The target is a bacterial protein of the HicB family, and the binder is a nanobody of 126 residues, numbered sequentially rather than by an antibody scheme.

Target sequence: MNFKIEIEREDDGRWIAEVPDLPGVMTYGKSRDEAMAHVQALALRVLADRLDHAETAPDPLSVTFKAA

Starting design: QVQLQESGGGLVQAGGSLRLSCAASERTDDIYTVGWFRQGPGKEREFAAAIDWRDGSTYYADSVKGRFTISRDNDKNTVYLQMNSLKPDDTAVYYCAASRFYLPGLVGIQAVYDYWGQGTQVTVSS

Co-folded model of the target and the binder:
Amino acid sequence: MNFKIEIEREDDGRWIAEVPDLPGVMTYGKSRDEAMAHVQALALRVLADRLDHAETAPDPLSVTFKAA
Amino acid sequence: QVQLQESGGGLVQAGGSLRLSCAASERTDDIYTVGWFRQGPGKEREFAAAIDWRDGSTYYADSVKGRFTISRDNDKNTVYLQMNSLKPDDTAVYYCAASRFYLPGLVGIQAVYDYWGQGTQVTVSS
Repeated sequence: MNFKIEIEREDDGRWIAEVPDLPGVMTYGKSRDEAMAHVQALALRVLADRLDHAETAPDPLSVTFKAA
Repeated sequence: QVQLQESGGGLVQAGGSLRLSCAASERTDDIYTVGWFRQGPGKEREFAAAIDWRDGSTYYADSVKGRFTISRDNDKNTVYLQMNSLKPDDTAVYYCAASRFYLPGLVGIQAVYDYWGQGTQVTVSS
């Protein structure tokens, strides 16, 4: 699974990061590095939740993040 | 380390009201979302309501819409859940939870909440 991270600075100086292919996965950080770390952590928690509730046997997965 | 403490639970007759409180132990500037979850007898823990700490947006499970109101008091680091028109099916342990993430599409996913209270019992008698 290859996920694109979109990240930008907002007018108030905070950074917002988003993974568009995972609906609802967006969050803030006080720096670009913090927003990048937070959005990846959130994405992994969402993916873990999906695995815990999967109705079929999952194949082994590989997760890659790429920043824009 | 943020600690959450719920209060305001108790026994109430059907049709009655209760207000739950969730107090944070310290300043919570890195908290973006506070939510309430509940676990009824023999049931899995489920989402009830959430509030976005920054913009005040509120979210409700369908089972509580129109009866429950979530609100906040930033000066007291406290979130409230006003529960009106209570039904026996609302009987549960109610848990306060907080997340450092902005969560509007994910408010119901327990795995995205970082901090949890110990719960307060609400019992609604018929």

The site spans a helical face of the target (E34, H38, A41, L42, R45, V46, D49), strand residues (R14, M26, T27, Y28) and nearby loops (P23 to V25, K30). The starting design binds mainly through CDR3: F101 and L106 each rest against several target residues, Y102 makes a backbone hydrogen bond to target T27, and D114 pairs with target R45. No design was made or assayed, so all structures and binding effects are computed.

## Round 1: R54->T and D114->S

Overall, R54->T with D114->S leaves predicted binding about the same. In CDR2, threonine removes a like-charge pairing with target R14, but also the packing against it. In CDR3, serine trades the salt bridge to target R45 for a hydrogen bond. Gains and losses may cancel, and neither mutation is kept.

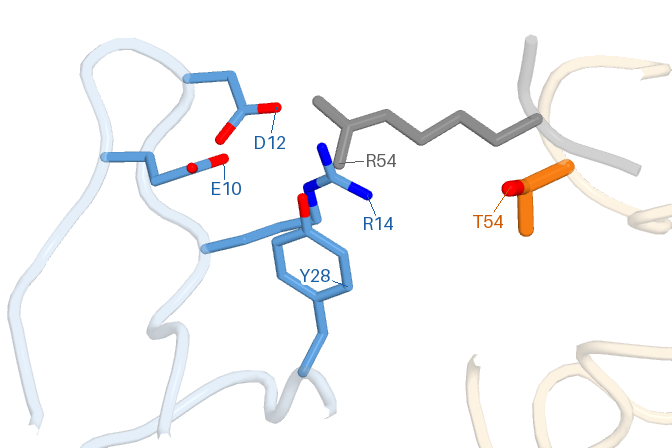
R54->T near target E10, D12, R14 and Y28, with the old side chain gray, the new one orange and target residues blue. Throughout, dashed lines are the polar contacts of just the one model drawn; a bond that most other predictions lack is treated as absent in the text.

## Round 2: R54->L and P104->I

The takeaway for R54->L with P104->I is that predicted binding improves. Leucine only grazes target R14 and removes the charge repulsion. In CDR3, isoleucine packs against target M26, where proline had no stable contact. Either change could be responsible, and both are carried forward.

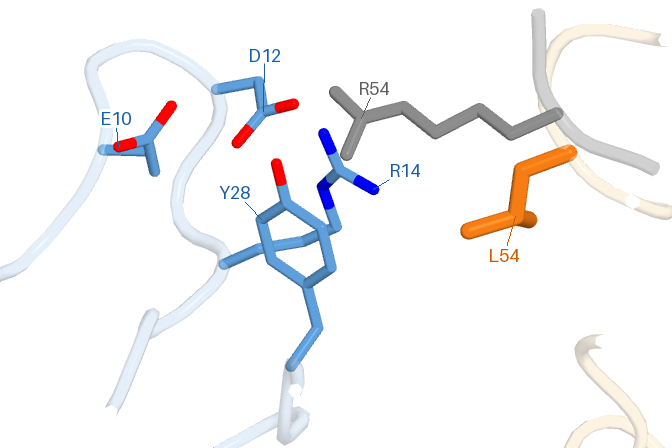
R54->L near target E10, D12, R14 and Y28.

## Round 3: F101->Y

The F101->Y variant is predicted to bind better and becomes the best design so far. The ring still lies against target H38, A41, L42 and R45, and the added hydroxyl may suit this partly polar surface. Binder D55 also gains a salt bridge to target R14, while binder I104 and V112 gain packing on target Y28 and R45, respectively.

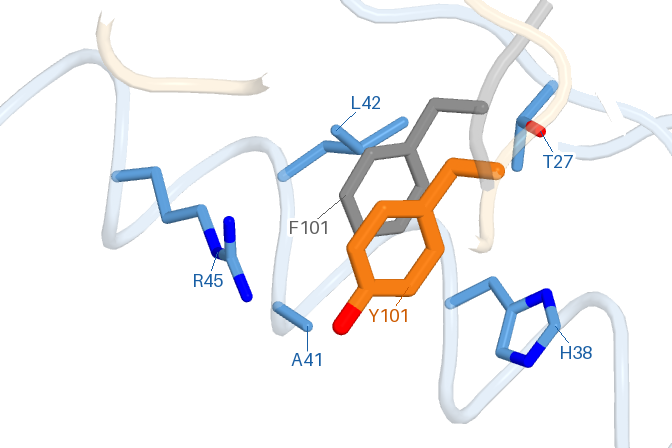
F101->Y near target T27, H38, A41, L42 and R45.

## Round 4: L106->K

L106->K pushes predicted binding sharply downward and is dropped. Leucine fills a nonpolar patch formed by target G24, V25, L42 and V46. Lysine retains only G24 and V46 and brings its positive charge near target R50, so poorer packing and repulsion probably both contribute.

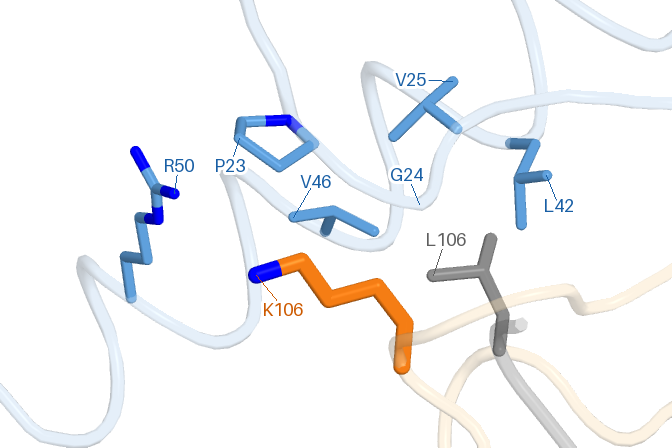
L106->K near target P23, G24, V25, L42, V46 and R50.

## Round 5: Y101->I and L106->F

With Y101->I and L106->F, predicted binding deteriorates severely. Both original residues pack extensively against the target, sharing its L42. The variant yields no reliable bound structure, so the loss cannot be traced to particular contacts.

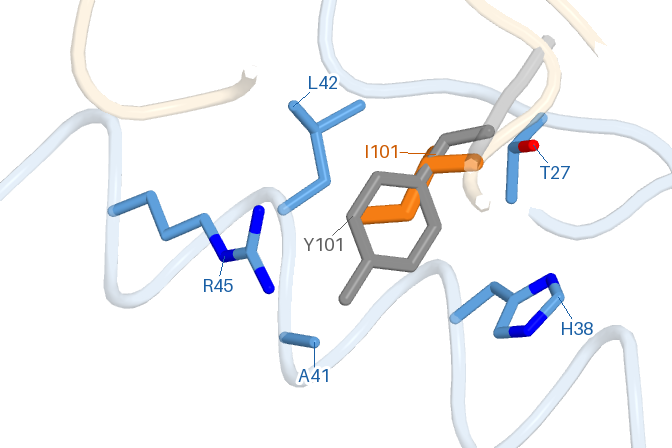
Y101->I near target T27, H38, A41, L42 and R45.

## Round 6: L106->F

The L106->F variant is predicted to bind far worse. Even with Y101 intact, the binder cannot be placed with confidence. Phenylalanine is hydrophobic, but its rigid ring may not fit where leucine meets target G24, V25, L42 and V46.

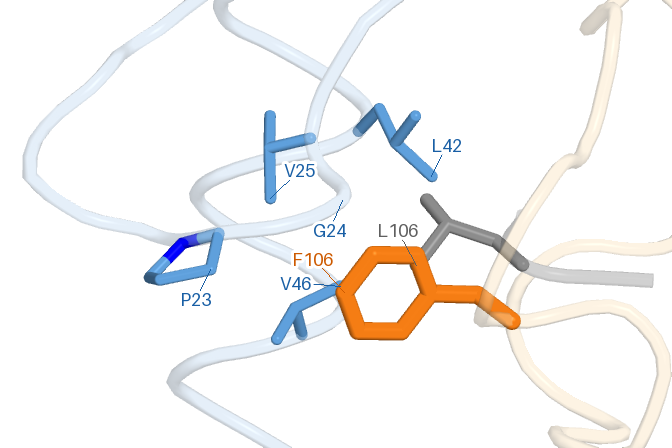
L106->F near target P23, G24, V25, L42 and V46.

## Round 7: L106->Y

L106->Y drives predicted binding steeply down, again without a dependable model of the complex. Tyrosine adds a polar hydroxyl to a ring already disfavored here, and presumably fits leucine's nonpolar patch no better.

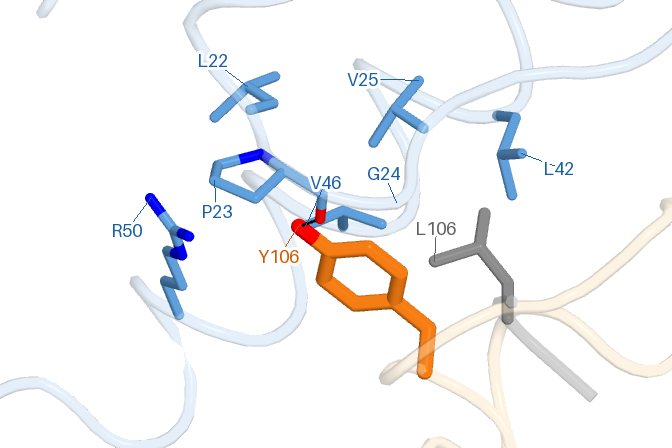
L106->Y near target L22, P23, G24, V25, L42, V46 and R50.

## Round 8: D55->G and L106->F

The result for D55->G with L106->F is much weaker predicted binding and an uncertain binding mode. Glycine removes the CDR2 carboxylate that pairs with target R14. Because L106->F alone causes a large loss, the cost of D55->G remains unknown.

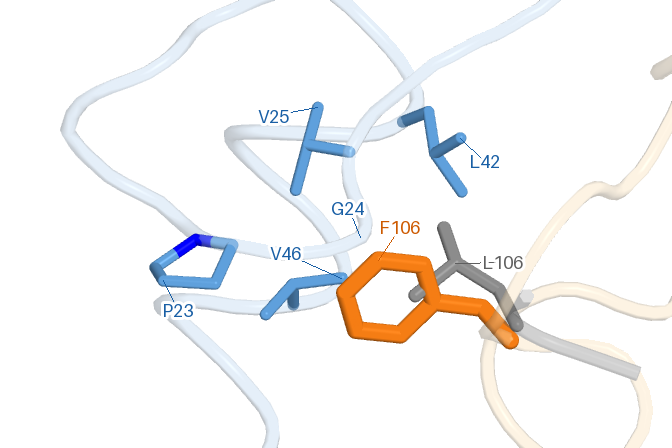
L106->F near target P23, G24, V25, L42 and V46.

## Round 9: I104->S

For the I104->S variant, the modelled interface binds far worse. Isoleucine covers target M26 and Y28, whereas the small, polar serine holds no lasting contact. Binder D30 gains a salt bridge to target K30, but binder Y32 and D55 lose their bonds to target E34 and R14. Hydrophobic bulk at 104 appears to support the wider interface.

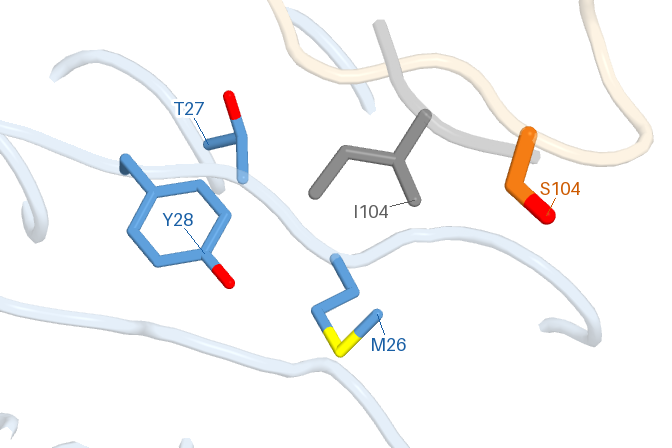
I104->S near target M26, T27 and Y28.

## Round 10: Y101->L

Y101->L lowers predicted binding substantially, and no credible docked arrangement emerges. Leucine probably cannot replace the broad, flat ring that spans target H38, A41, L42 and R45.

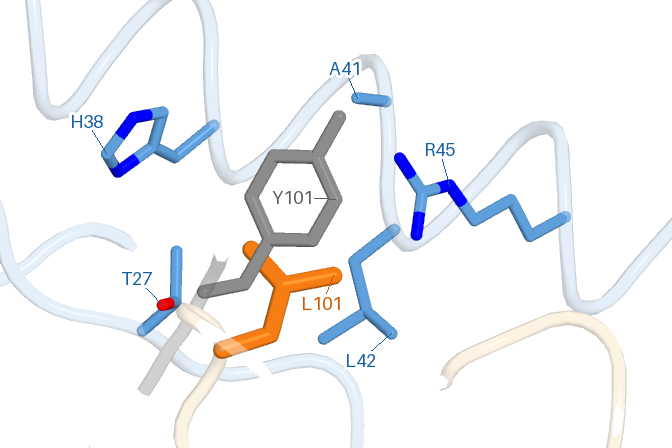
Y101->L near target T27, H38, A41, L42 and R45.

## Round 11: L106->F and D114->G

With L106->F and D114->G, predicted binding deteriorates greatly, and the binder's placement is unresolved. Glycine cannot form the salt bridge to target R45, but L106->F is enough to account for the outcome.

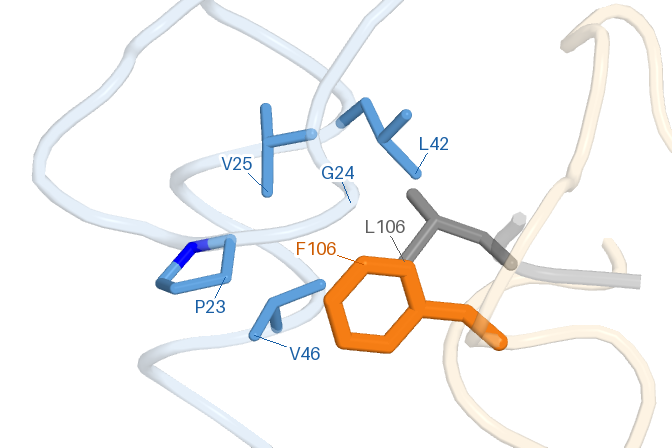
L106->F near target P23, G24, V25, L42 and V46.

## Round 12: Y101->I and D114->G

The variant carrying Y101->I and D114->G is predicted to bind worse. Isoleucine keeps contact with target H38, A41 and L42 but not R45, and glycine gives up the salt bridge to that same arginine. The weakened hold on R45 is a plausible cause, although the two mutations cannot be separated.

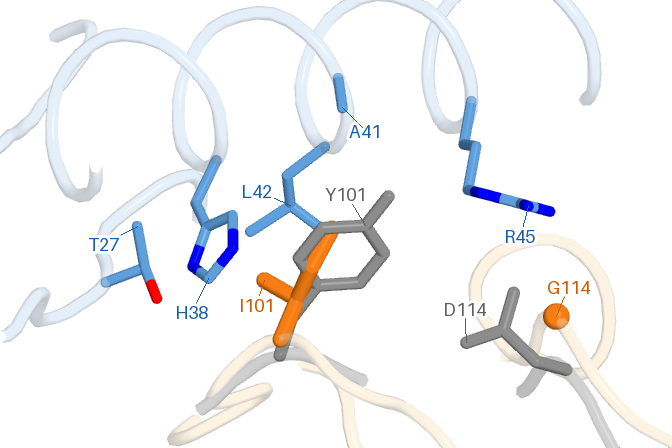
Y101->I and D114->G near target T27, H38, A41, L42 and R45.

## Round 13: Y101->W and L106->V

Together, Y101->W and L106->V send predicted binding far downward, leaving no trustworthy complex to inspect. Tryptophan enlarges the ring facing the target helix, while valine shortens the reach into the nonpolar patch. Either could disturb the fit.

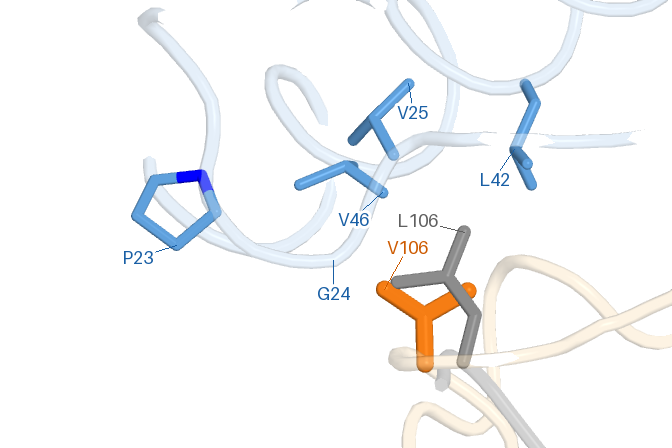
L106->V near target P23, G24, V25, L42 and V46.

## Round 14: D29->S and V112->L

The finding for D29->S with V112->L is that predicted binding holds roughly steady. In CDR1, serine brushes target K30 as aspartate did. In CDR3, leucine packs on target L42 and R45 as valine did, suggesting some tolerance for size. The best design so far is unchanged.

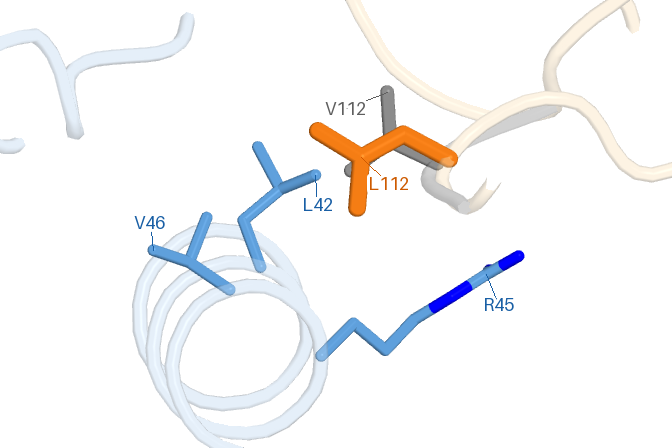
V112->L near target L42, R45 and V46.

## Round 15: L103->W and G105->E

For the variant with L103->W and G105->E, computed binding is far worse. Both CDR3 positions previously made only glancing contacts. Tryptophan now packs on target L42, while binder Y101 loses that contact, and glutamate merely skims target G24. The large ring may displace Y101, or the loop may need glycine's flexibility.

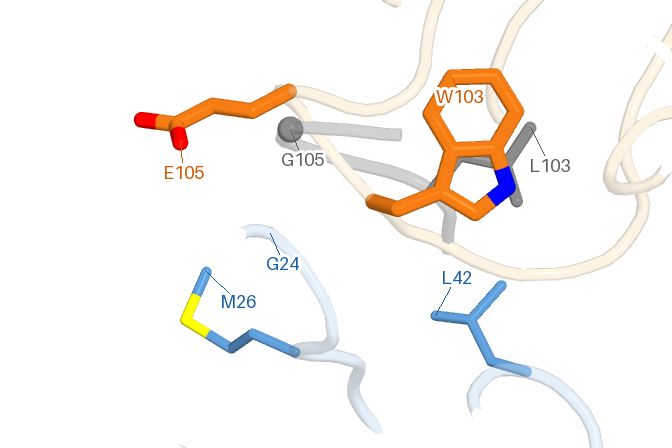
L103->W and G105->E near target G24, M26 and L42.

## Round 16: L106->I

L106->I pushes predicted binding strongly downward. Isoleucine touches the same four target residues as leucine, so the local contacts do not explain the size of the loss. Its branching next to the backbone may shift the loop: some contacts appear elsewhere, while binder Y32 and D55 lose their bonds to target E34 and R14.

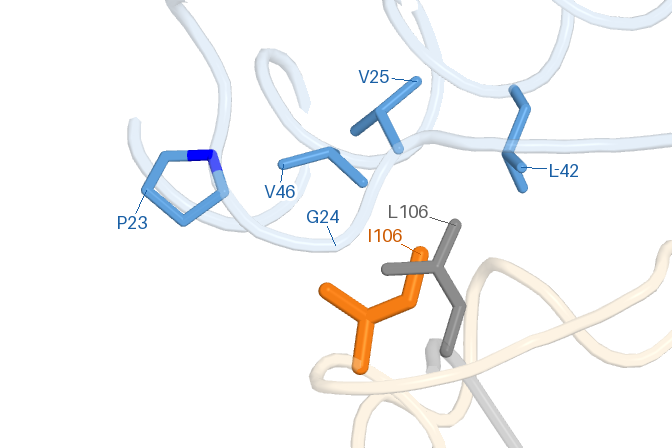
L106->I near target P23, G24, V25, L42 and V46.

## Round 17: D29->E and I109->T

The takeaway for D29->E with I109->T is that predicted binding improves, and both are kept. Glutamate has no persistent target contact, threonine grazes target D49 as isoleucine did, and binder L103 gains packing on target L42. A polar residue may sit more comfortably beside D49, but these small changes do not clearly explain the gain or assign it to either mutation.

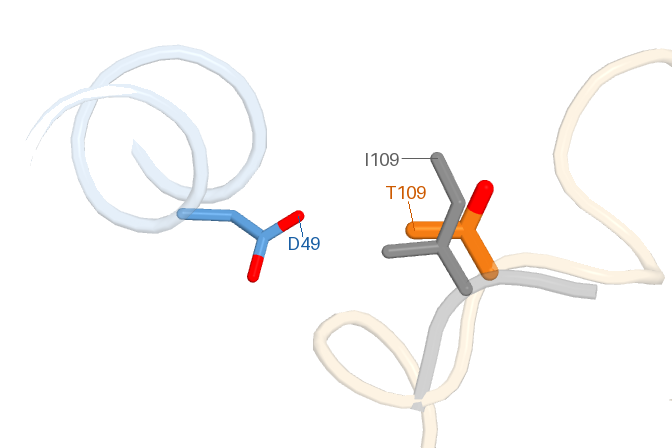
I109->T near target D49.

## Round 18: L106->P

The L106->P variant is predicted to bind far worse, with no well-defined position on the target. Proline constrains the backbone and probably lacks the reach to cover target G24, V25, L42 and V46.

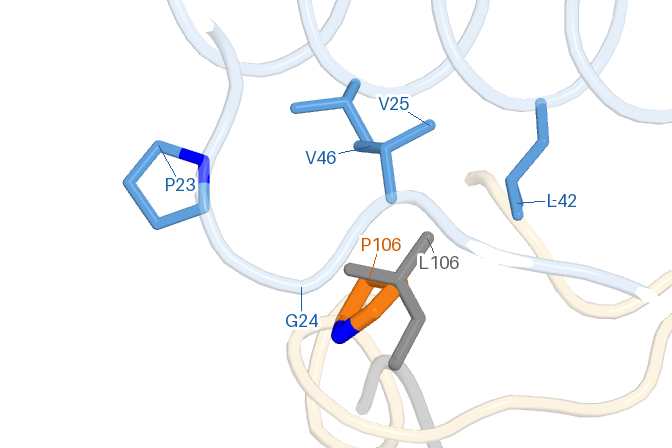
L106->P near target P23, G24, V25, L42 and V46.

## Final design

The best design overall comes from round 17 and carries D29->E, R54->L, F101->Y, P104->I and I109->T. It is predicted to bind far better than the starting design, with moderate confidence in the modelled interface.

Final sequence: QVQLQESGGGLVQAGGSLRLSCAASERTEDIYTVGWFRQGPGKEREFAAAIDWLDGSTYYADSVKGRFTISRDNDKNTVYLQMNSLKPDDTAVYYCAASRYYLIGLVGTQAVYDYWGQGTQVTVSS

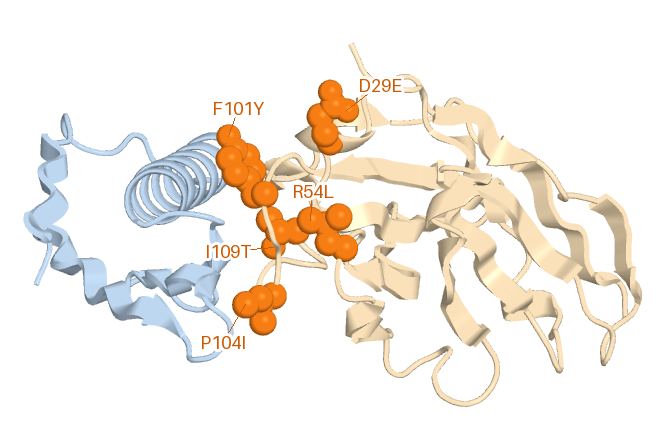
The final complex, with the target pale blue, the binder pale orange and side chains that differ from the start as orange spheres.

## What the target favors

The predictions favor an interface carried by three CDR3 side chains. Position 101 prefers an aromatic ring against target H38, A41, L42 and R45, ideally tyrosine, which also hydrogen bonds to R45 in the final model. Position 104 favors a hydrophobic residue such as isoleucine over target M26 and Y28. Position 106 calls for leucine against target G24, V25, L42 and V46, apparently for its shape as well as its hydrophobicity.

Around this core, binder Y102 and Y32 hydrogen bond to the target at T27 and E34, and binder D55 and D114 pair with target R14 and R45. The D114 salt bridge may be replaceable by a hydrogen bond. The favored design has a neutral residue at 54 and a small polar one at 109, though neither was tested alone.

The predictions argue against replacing L106, even with isoleucine, and against leucine at 101, serine at 104, or tryptophan at 103 combined with glutamate at 105. Positive charges close to the target's arginines are also probably best avoided.